Designing a minibinder against a DjlA N-terminal domain-containing protein

A leucine on a loop, a couple of places along from a histidine, is the landmark of this binding site. Around it, helices present a mix of hydrophobic and acidic side chains. The target is the co-chaperone DjlA N-terminal domain-containing protein from a Verrucomicrobiota bacterium, and the binder is a helical minibinder of 68 residues. All structures here are models, and every effect on binding is a computed estimate that no experiment has checked.

Target sequence: MNVTGFTAEQKQALLDLLIIGMYADHNLASAEDARVEQLLDTFQFASEYERDKFSDAAFTRASRQSGSPEAIRAYVGQVASHFPTREVRQRAYDILDGLLTSDGRVTSEESKLLSATKEIFQL

Starting binder sequence: NMKELDKELEKLEKKLKEIKKKAPPKMPRAYFLLRKFKRTKSEKRRRRILKKIKKEKEKLEKAVKKMQ

Co-folded model of the target and the binder:
């Protein structure tokens, strides 16, 4: 996962995007956990406590928005505002795509999320 | 005792699987925490994770009841 040059704010937005993607995946593979943990490693938290607090907050935010396709789409729109250039939007999308396709299975819900994200990110 | 924690996790896993069968609540946090528990070595941290799993189970149970 390459997040070189992302700001801390952009890394948080990317985390939110990956976690809302996990809510689309009913089969929750351990490979998706690894990608989330890999992103969290790049923050260089001072402690496991701060790392856990940060990831717990991200799950809480995504859970509030996971109740409908409309809420998920709105949340992706909020995430998009943190990626002002096409370059960083493409990189964020490619990371999401890599997470959701990592096990060779893409459900209908994951495909819809990828399509919606591509549209919202104007890619 | 780590054996006691593993037994408690097993009970929570069974309850979470039952919740999953009743309605399609999306449970990525619950499964993330379950897997995190299994890869965590410290008893102190395992107890903290277990508390979070119990809390998440309660939230999911309430959500399922609202769907019925």
């Amino acid at each position: 996962m390459n997040v070189t040059g992302f700001t801390a704010e952009q890394k948080q937005a990317l985390l939110d995007l990956l976690i809302i993607g996990m809510y689309a995946d009913h089969n929750l593979a351990s490979a998706e956990d690894a990608r989330v943990e890999q992103l969290l490693d790049t923050f260089q938290f001072a402690s496991e406590y701060e790392r856990d607090k940060f990831s717990d907050a991200a799950f809480t935010r995504a859970s509030r928005q996971s109740g409908s396709p409309e809420a998920i789409r709105a949340y992706v729109g909020q995430v998009a505002s943190h990626f002002p250039t096409r370059e960083v939007r493409q990189r964020a999308y490619d990371i999401l795509d890599g997470l959701l396709t990592s096990d060779g299975r893409v459900t209908s819900e994951e495909s819809k999320l990828l399509s919606a994200t591509k549209e919202i990110f104007q890619l | 005792n780590m054996k006691e924690l593993d037994k408690e996790l097993e009970k929570l896993e069974k309850k979470l699987k039952e919740i999953k069968k009743k309605a399609p609540p999306k449970m990525p946090r619950a499964y993330f925490l379950l897997r995190k528990f299994k890869r965590t070595k410290s008893e102190k941290r395992r107890r903290r994770i277990l508390k979070k799993i119990k809390k998440e189970k309660e939230k999911l149970e309430k959500a399922v009841k609202k769907m019925q």

In the starting model, the binder's second helix makes most of the contacts. Its Pro28 and Tyr31 meet that loop leucine, target Leu28, while its Phe32 lies across the neighboring helices. Binder arginines and lysines face the target's acidic residues. Each variant is built on the best design so far and compared with it, beginning with the starting design.

What does K20T, in the binder's first helix, do to the design?

Result: The variant ranks worse and is set aside. Binder Lys20 donates a hydrogen bond to the backbone of target His26, whereas threonine makes no lasting contact with the target. Its short, branched side chain probably cannot span the distance to the loop.

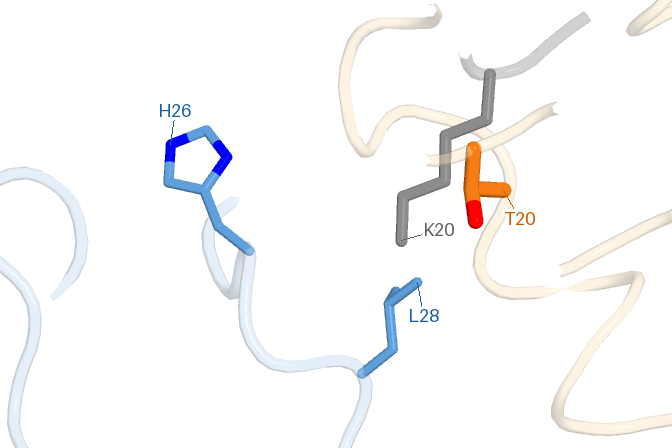
K20T near target His26 and Leu28, with the old side chain in gray, the new one in orange and target residues in blue. The close-ups each come from a single predicted structure, whose polar contacts are dashed; the text follows the consensus of the predictions, so the two can differ.

How does the design respond to R45I, in the third helix?

Result: It ranks about the same, and the mutation is not kept. Binder Arg45 lies against target Glu48 and forms a salt bridge with it. Isoleucine keeps the touch but has no charge to offer. The salt bridge appears to add little, as is common when charged groups can be satisfied by water instead.

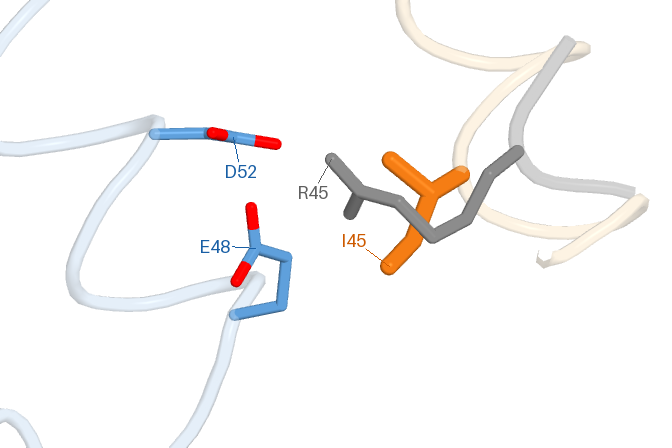
R45I beside target Glu48 and Asp52.

What happens with E8A, early in the first helix?

Result: The ranking is essentially unchanged, so the binder keeps Glu8. Neither glutamate nor alanine has a steady contact with the target here. Alanine generally suits a helix, but trimming this side chain brings no predicted gain in binding.

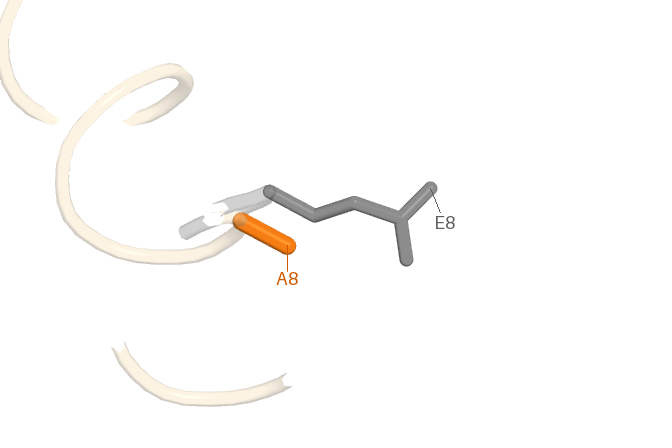
E8A, with no target residue close enough to be drawn.

How does R45F, an aromatic ring in the third helix, compare?

Result: This variant ranks level with the best design so far and is not adopted. Phenylalanine rests against target Glu48 without arginine's salt bridge, much as isoleucine does. Elsewhere, binder Lys52 gains a salt bridge to target Asp52, with no net benefit. Position 45 seems to accept quite different uncharged shapes.

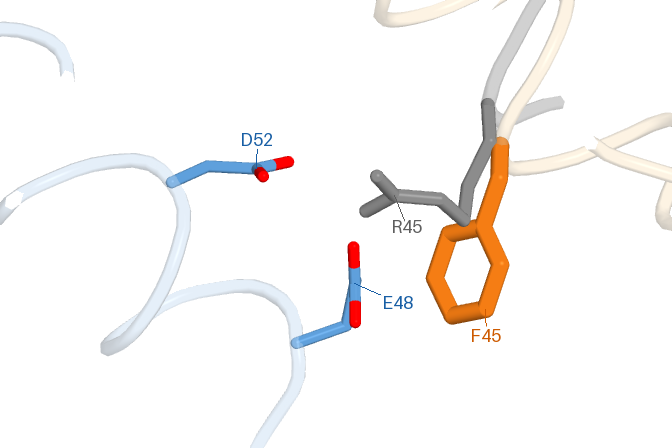
R45F with target Glu48 and Asp52 nearby.

What follows from reversing the charge at that position with R45E?

Result: The design ranks worse, and Arg45 stays. Glutamate has no steady contact with the target. Farther off, binder Arg35 loses its hydrogen bond to the backbone of target Leu28 and its contact with target Ser30, although binder Lys36 is no longer close to the like-charged target Arg51. Since both uncharged replacements are tolerated, the likely problem is repulsion from target Glu48 and its acidic surroundings. Removing a charge and reversing it are different tests.

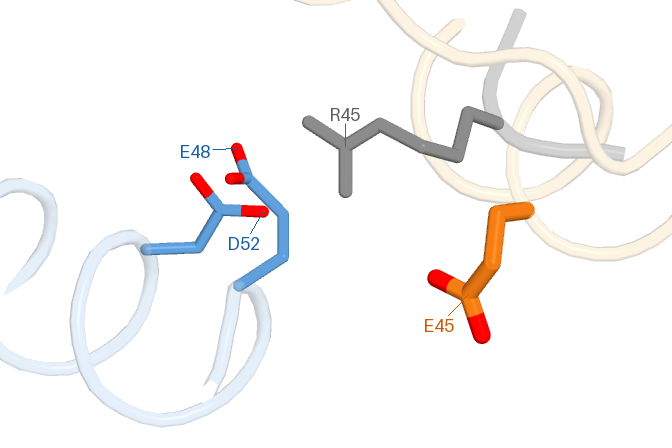
R45E alongside target Glu48 and Asp52.

What is the effect of F32L, in the middle of the second helix?

Result: The variant ranks far worse and is dropped. Binder Phe32 spreads its ring across target Asp33, Val36, Glu37 and Phe59. With leucine, the model cannot place the binder on the target with confidence, so the new contacts are uncertain. Leucine is also hydrophobic, which suggests that the size and flat shape of the ring are what suit this surface.

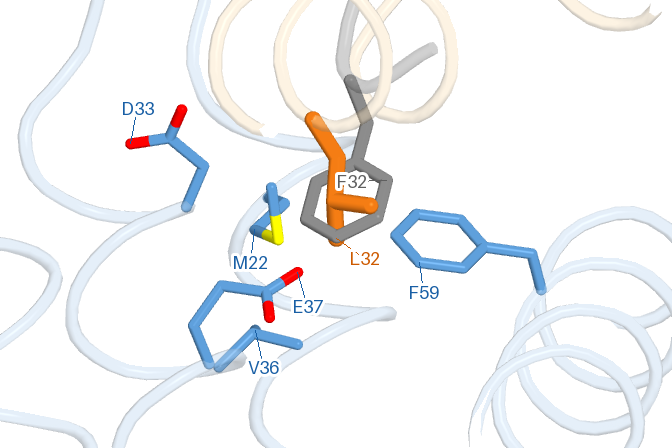
F32L among target Met22, Asp33, Val36, Glu37 and Phe59.

Where does P28Y, near the start of the second helix, leave the design?

Result: It ranks worse, so the proline remains. Binder Pro28 nestles against target Met22, Tyr23 and Leu28. Tyrosine touches these and His26 too, and hydrogen bonds to the backbones of Met22, Tyr23 and His26. Binder Lys20 also reaches target Leu28, but binder Lys26 leaves target Tyr23 and binder Phe32 leaves target Glu37. The bulky ring may disturb how the helix sits. A richer set of contacts at one residue need not make a better design.

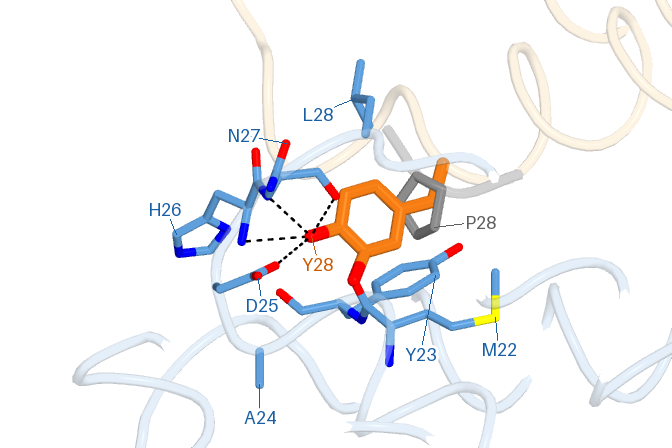
P28Y beside the target stretch from Met22 to Leu28, including Tyr23 and His26.

How does K20Y fare in the first helix?

Result: This one ranks worse and is not carried forward. The model finds no reliable placement for the variant, so nothing firm can be said about what tyrosine touches in place of lysine's hydrogen bond to target His26. Taken with the threonine variant, this suggests that a long, flexible side chain with a hydrogen bond donor at its tip suits the approach to the loop.

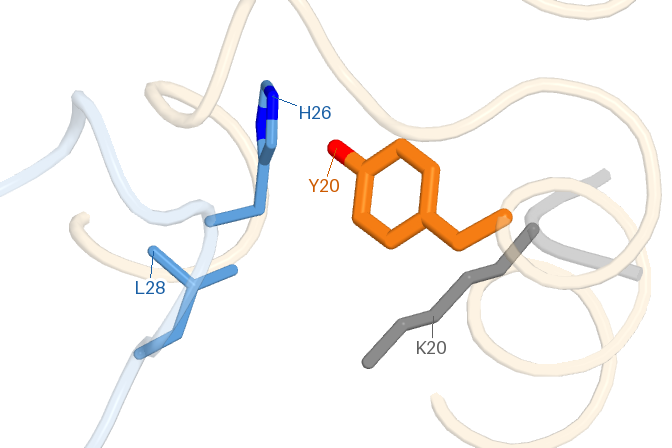
K20Y near target His26 and Leu28.

What comes of P25N, at the beginning of the second helix?

Result: The variant ranks far better and becomes the best design so far. Binder Pro25 has no steady target contact, while asparagine settles against target His26. Binder Lys20 and Met27 both gain contact with target Leu28, and binder Lys52 pairs with target Asp52, while binder Lys26 loses its close contact with target Tyr23. A small polar side chain may suit the histidine, and removing proline may free the backbone to fit the loop more closely. This variant cannot separate the two explanations.

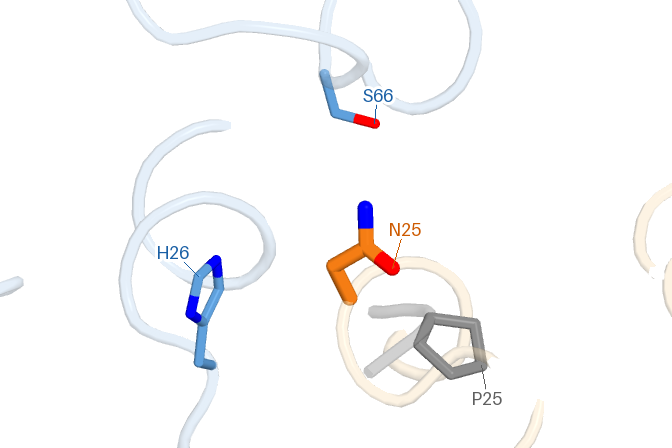
P25N with target His26 and Ser66.

With Asn25 in place, what does R29H do in the second helix?

Result: It ranks better, and the best design so far now carries both P25N and R29H. Binder Arg29 forms a salt bridge with target Asp56 and touches target Phe59. Histidine hydrogen bonds to Asp56 and lies against both residues. Its compact ring plausibly suits a spot where an acid adjoins an aromatic side chain, offering a polar edge to one and a flat surface to the other, with less flexibility to give up than arginine.

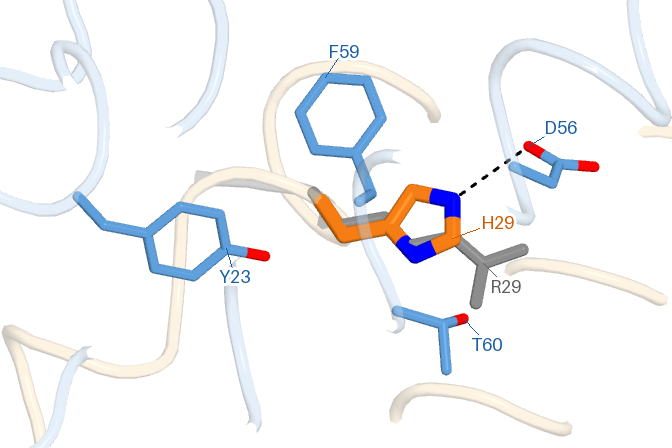
R29H among target Tyr23, Asp56, Phe59 and Thr60.

What difference does K26Q make, next door to the binder's Asn25?

Result: The ranking hardly moves, and Lys26 is retained. By now this binder lysine only grazes target Tyr23. Glutamine hydrogen bonds to target Ser66, and binder Lys59 gains a hydrogen bond to target Ser63. Such bonds may do little more than replace those the same groups make with water.

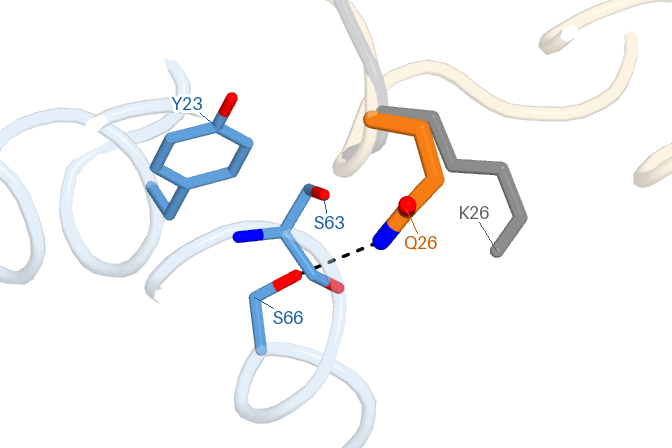
K26Q near target Tyr23, Ser63 and Ser66.

How does P28Y behave in the design that carries Asn25 and His29?

Result: Here it ranks far worse and is discarded. Tyrosine touches target Tyr23 and Leu28 but gives up proline's contact with target Met22, and the backbone hydrogen bonds of the earlier tyrosine variant do not appear. The same mutation sits differently once its neighbors change, yet in both settings the large ring seems a poorer fit than proline.

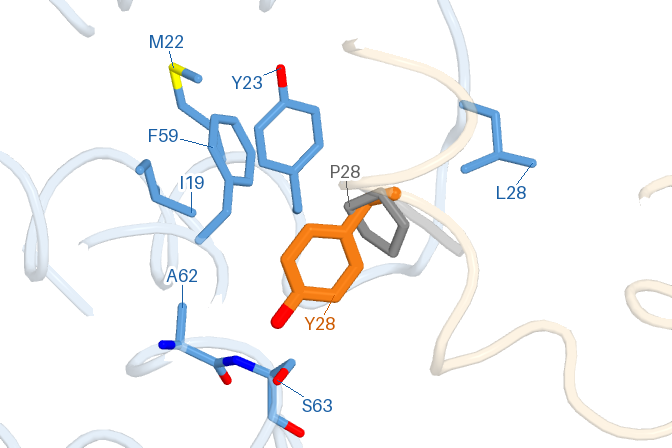
P28Y surrounded by target Ile19, Met22, Tyr23, Leu28, Phe59, Ala62 and Ser63.

What about M27F, one position earlier in the second helix?

Result: The variant ranks worse, leaving Met27 in place. This binder methionine lies against target Leu28, which phenylalanine only brushes. Binder Asn25 and Lys26 gain hydrogen bonds to the backbones of target Ser66 and Ser63, respectively, but these do not make up the difference. A rigid ring probably cannot mold itself to the leucine as an aliphatic chain can.

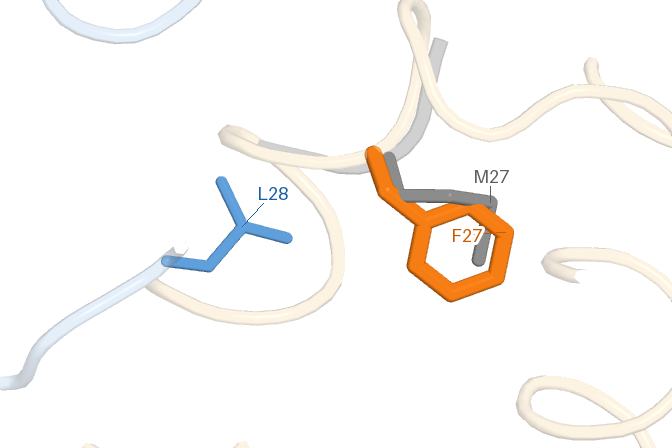
M27F beside target Leu28.

How does M27L compare at the same position?

Result: It ranks on a par with the best design so far, which stays as it is. Leucine preserves the contact with target Leu28, and binder Phe32 regains its touch on target Glu37. The methionine, leucine and phenylalanine results together suggest that position 27 needs an aliphatic side chain that fits closely against the target's leucine.

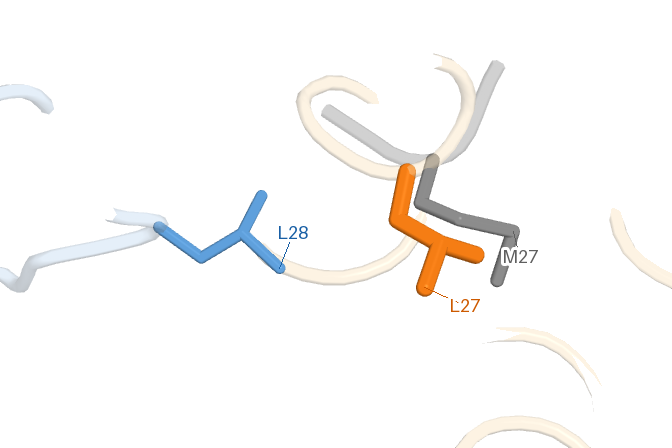
M27L beside target Leu28.

What happens when P28I puts a branched side chain in the second helix?

Result: The design ranks far worse, and Pro28 stays. Isoleucine touches target Tyr23, His26, Leu28 and Phe59 but loses proline's contact with Met22. Binder Arg45 also comes near target Arg51, a like charge. Lost contact with Met22 cannot explain every result here, because the first tyrosine variant keeps it. More likely, proline's compact ring and constrained backbone give a fit that neither larger residue reproduces.

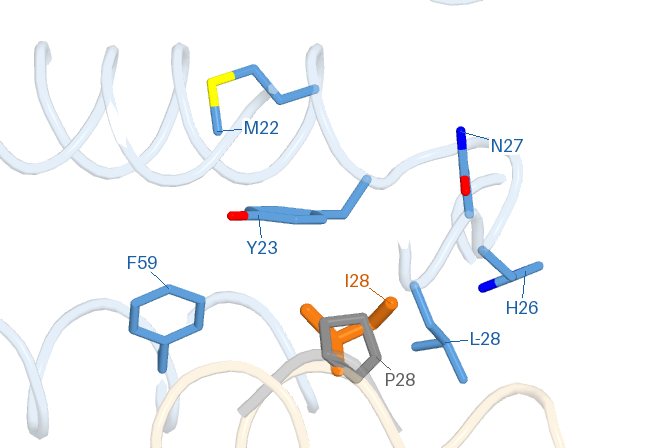
P28I among target Met22, Tyr23, His26, Asn27, Leu28 and Phe59.

How does the design take R39H, farther along the second helix?

Result: There is no real change in rank, and the mutation is not kept. Binder Arg39 forms salt bridges with target Asp33 and Glu37, whereas histidine makes no steady target contact. Binder Phe32 picks up contact with Glu37. Either that offsets the loss or, as at position 45, the salt bridges contribute little to predicted binding.

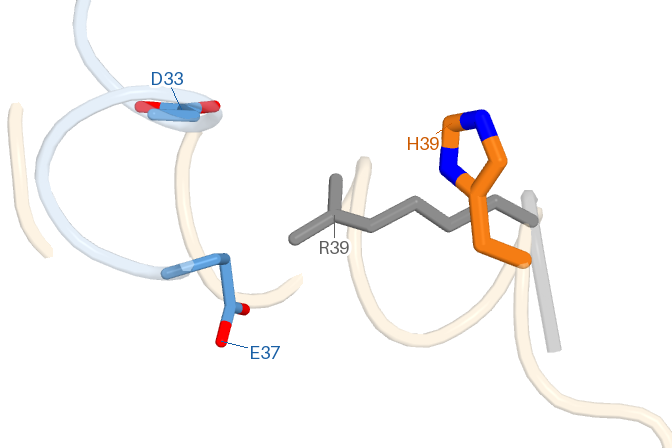
R39H near target Asp33 and Glu37.

What does N25S do at the beginning of the second helix?

Result: The variant ranks about the same, so Asn25 is retained. Serine rests against target His26 just as asparagine does. The earlier gain therefore seems not to depend on asparagine's amide. Both residues are small and polar, and both free the backbone from proline's constraint.

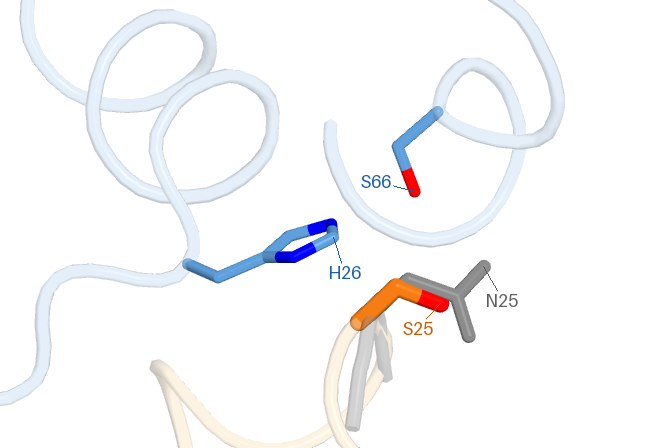
N25S with target His26 and Ser66.

The best design overall carries P25N and R29H. It ranks far better than the starting design, and its interface is predicted with confidence.

Final binder sequence: NMKELDKELEKLEKKLKEIKKKAPNKMPHAYFLLRKFKRTKSEKRRRRILKKIKKEKEKLEKAVKKMQ

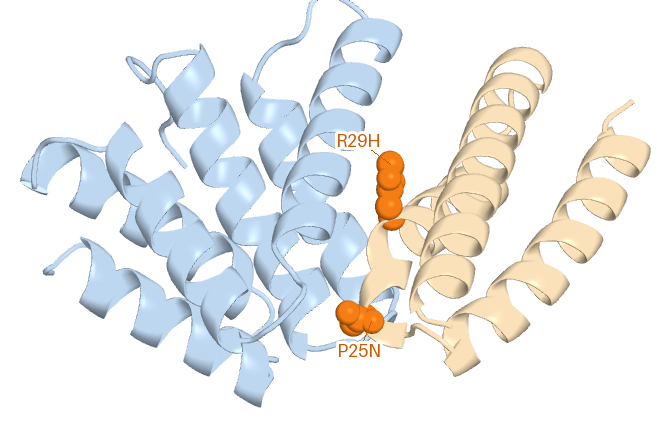
The whole final complex, with the target in pale blue, the binder in pale orange and the side chains that differ from the start as orange spheres.

What does this target want from a binder? The predictions favor a close fit between the binder's second helix and the target loop holding His26 and Leu28, along with the helical surface around target Phe59. On the binder, they favor a small polar residue, asparagine or serine, at 25, methionine or leucine at 27, and proline at 28. Histidine is preferred to arginine at 29, where it meets both target Asp56 and Phe59, and phenylalanine to leucine at 32. Lysine at 20 outranks both alternatives tried and touches target Leu28 in the final model.

Binder Tyr31 and Arg35 also meet target Leu28, and binder Arg35, Lys36 and Lys52 pair with target Asp33, Asp52 and Asp56, respectively, but no variant tests these positions. Binder positions 8, 26 and 39 tolerate the replacements tried, and 45 accepts uncharged side chains. The predictions argue against proline at 25, an aromatic ring at 27, bulkier residues at 28, a smaller aliphatic side chain at 32 and a negative charge at 45. On this surface, they reward a good fit around the loop and Phe59 more reliably than an extra hydrogen bond or salt bridge.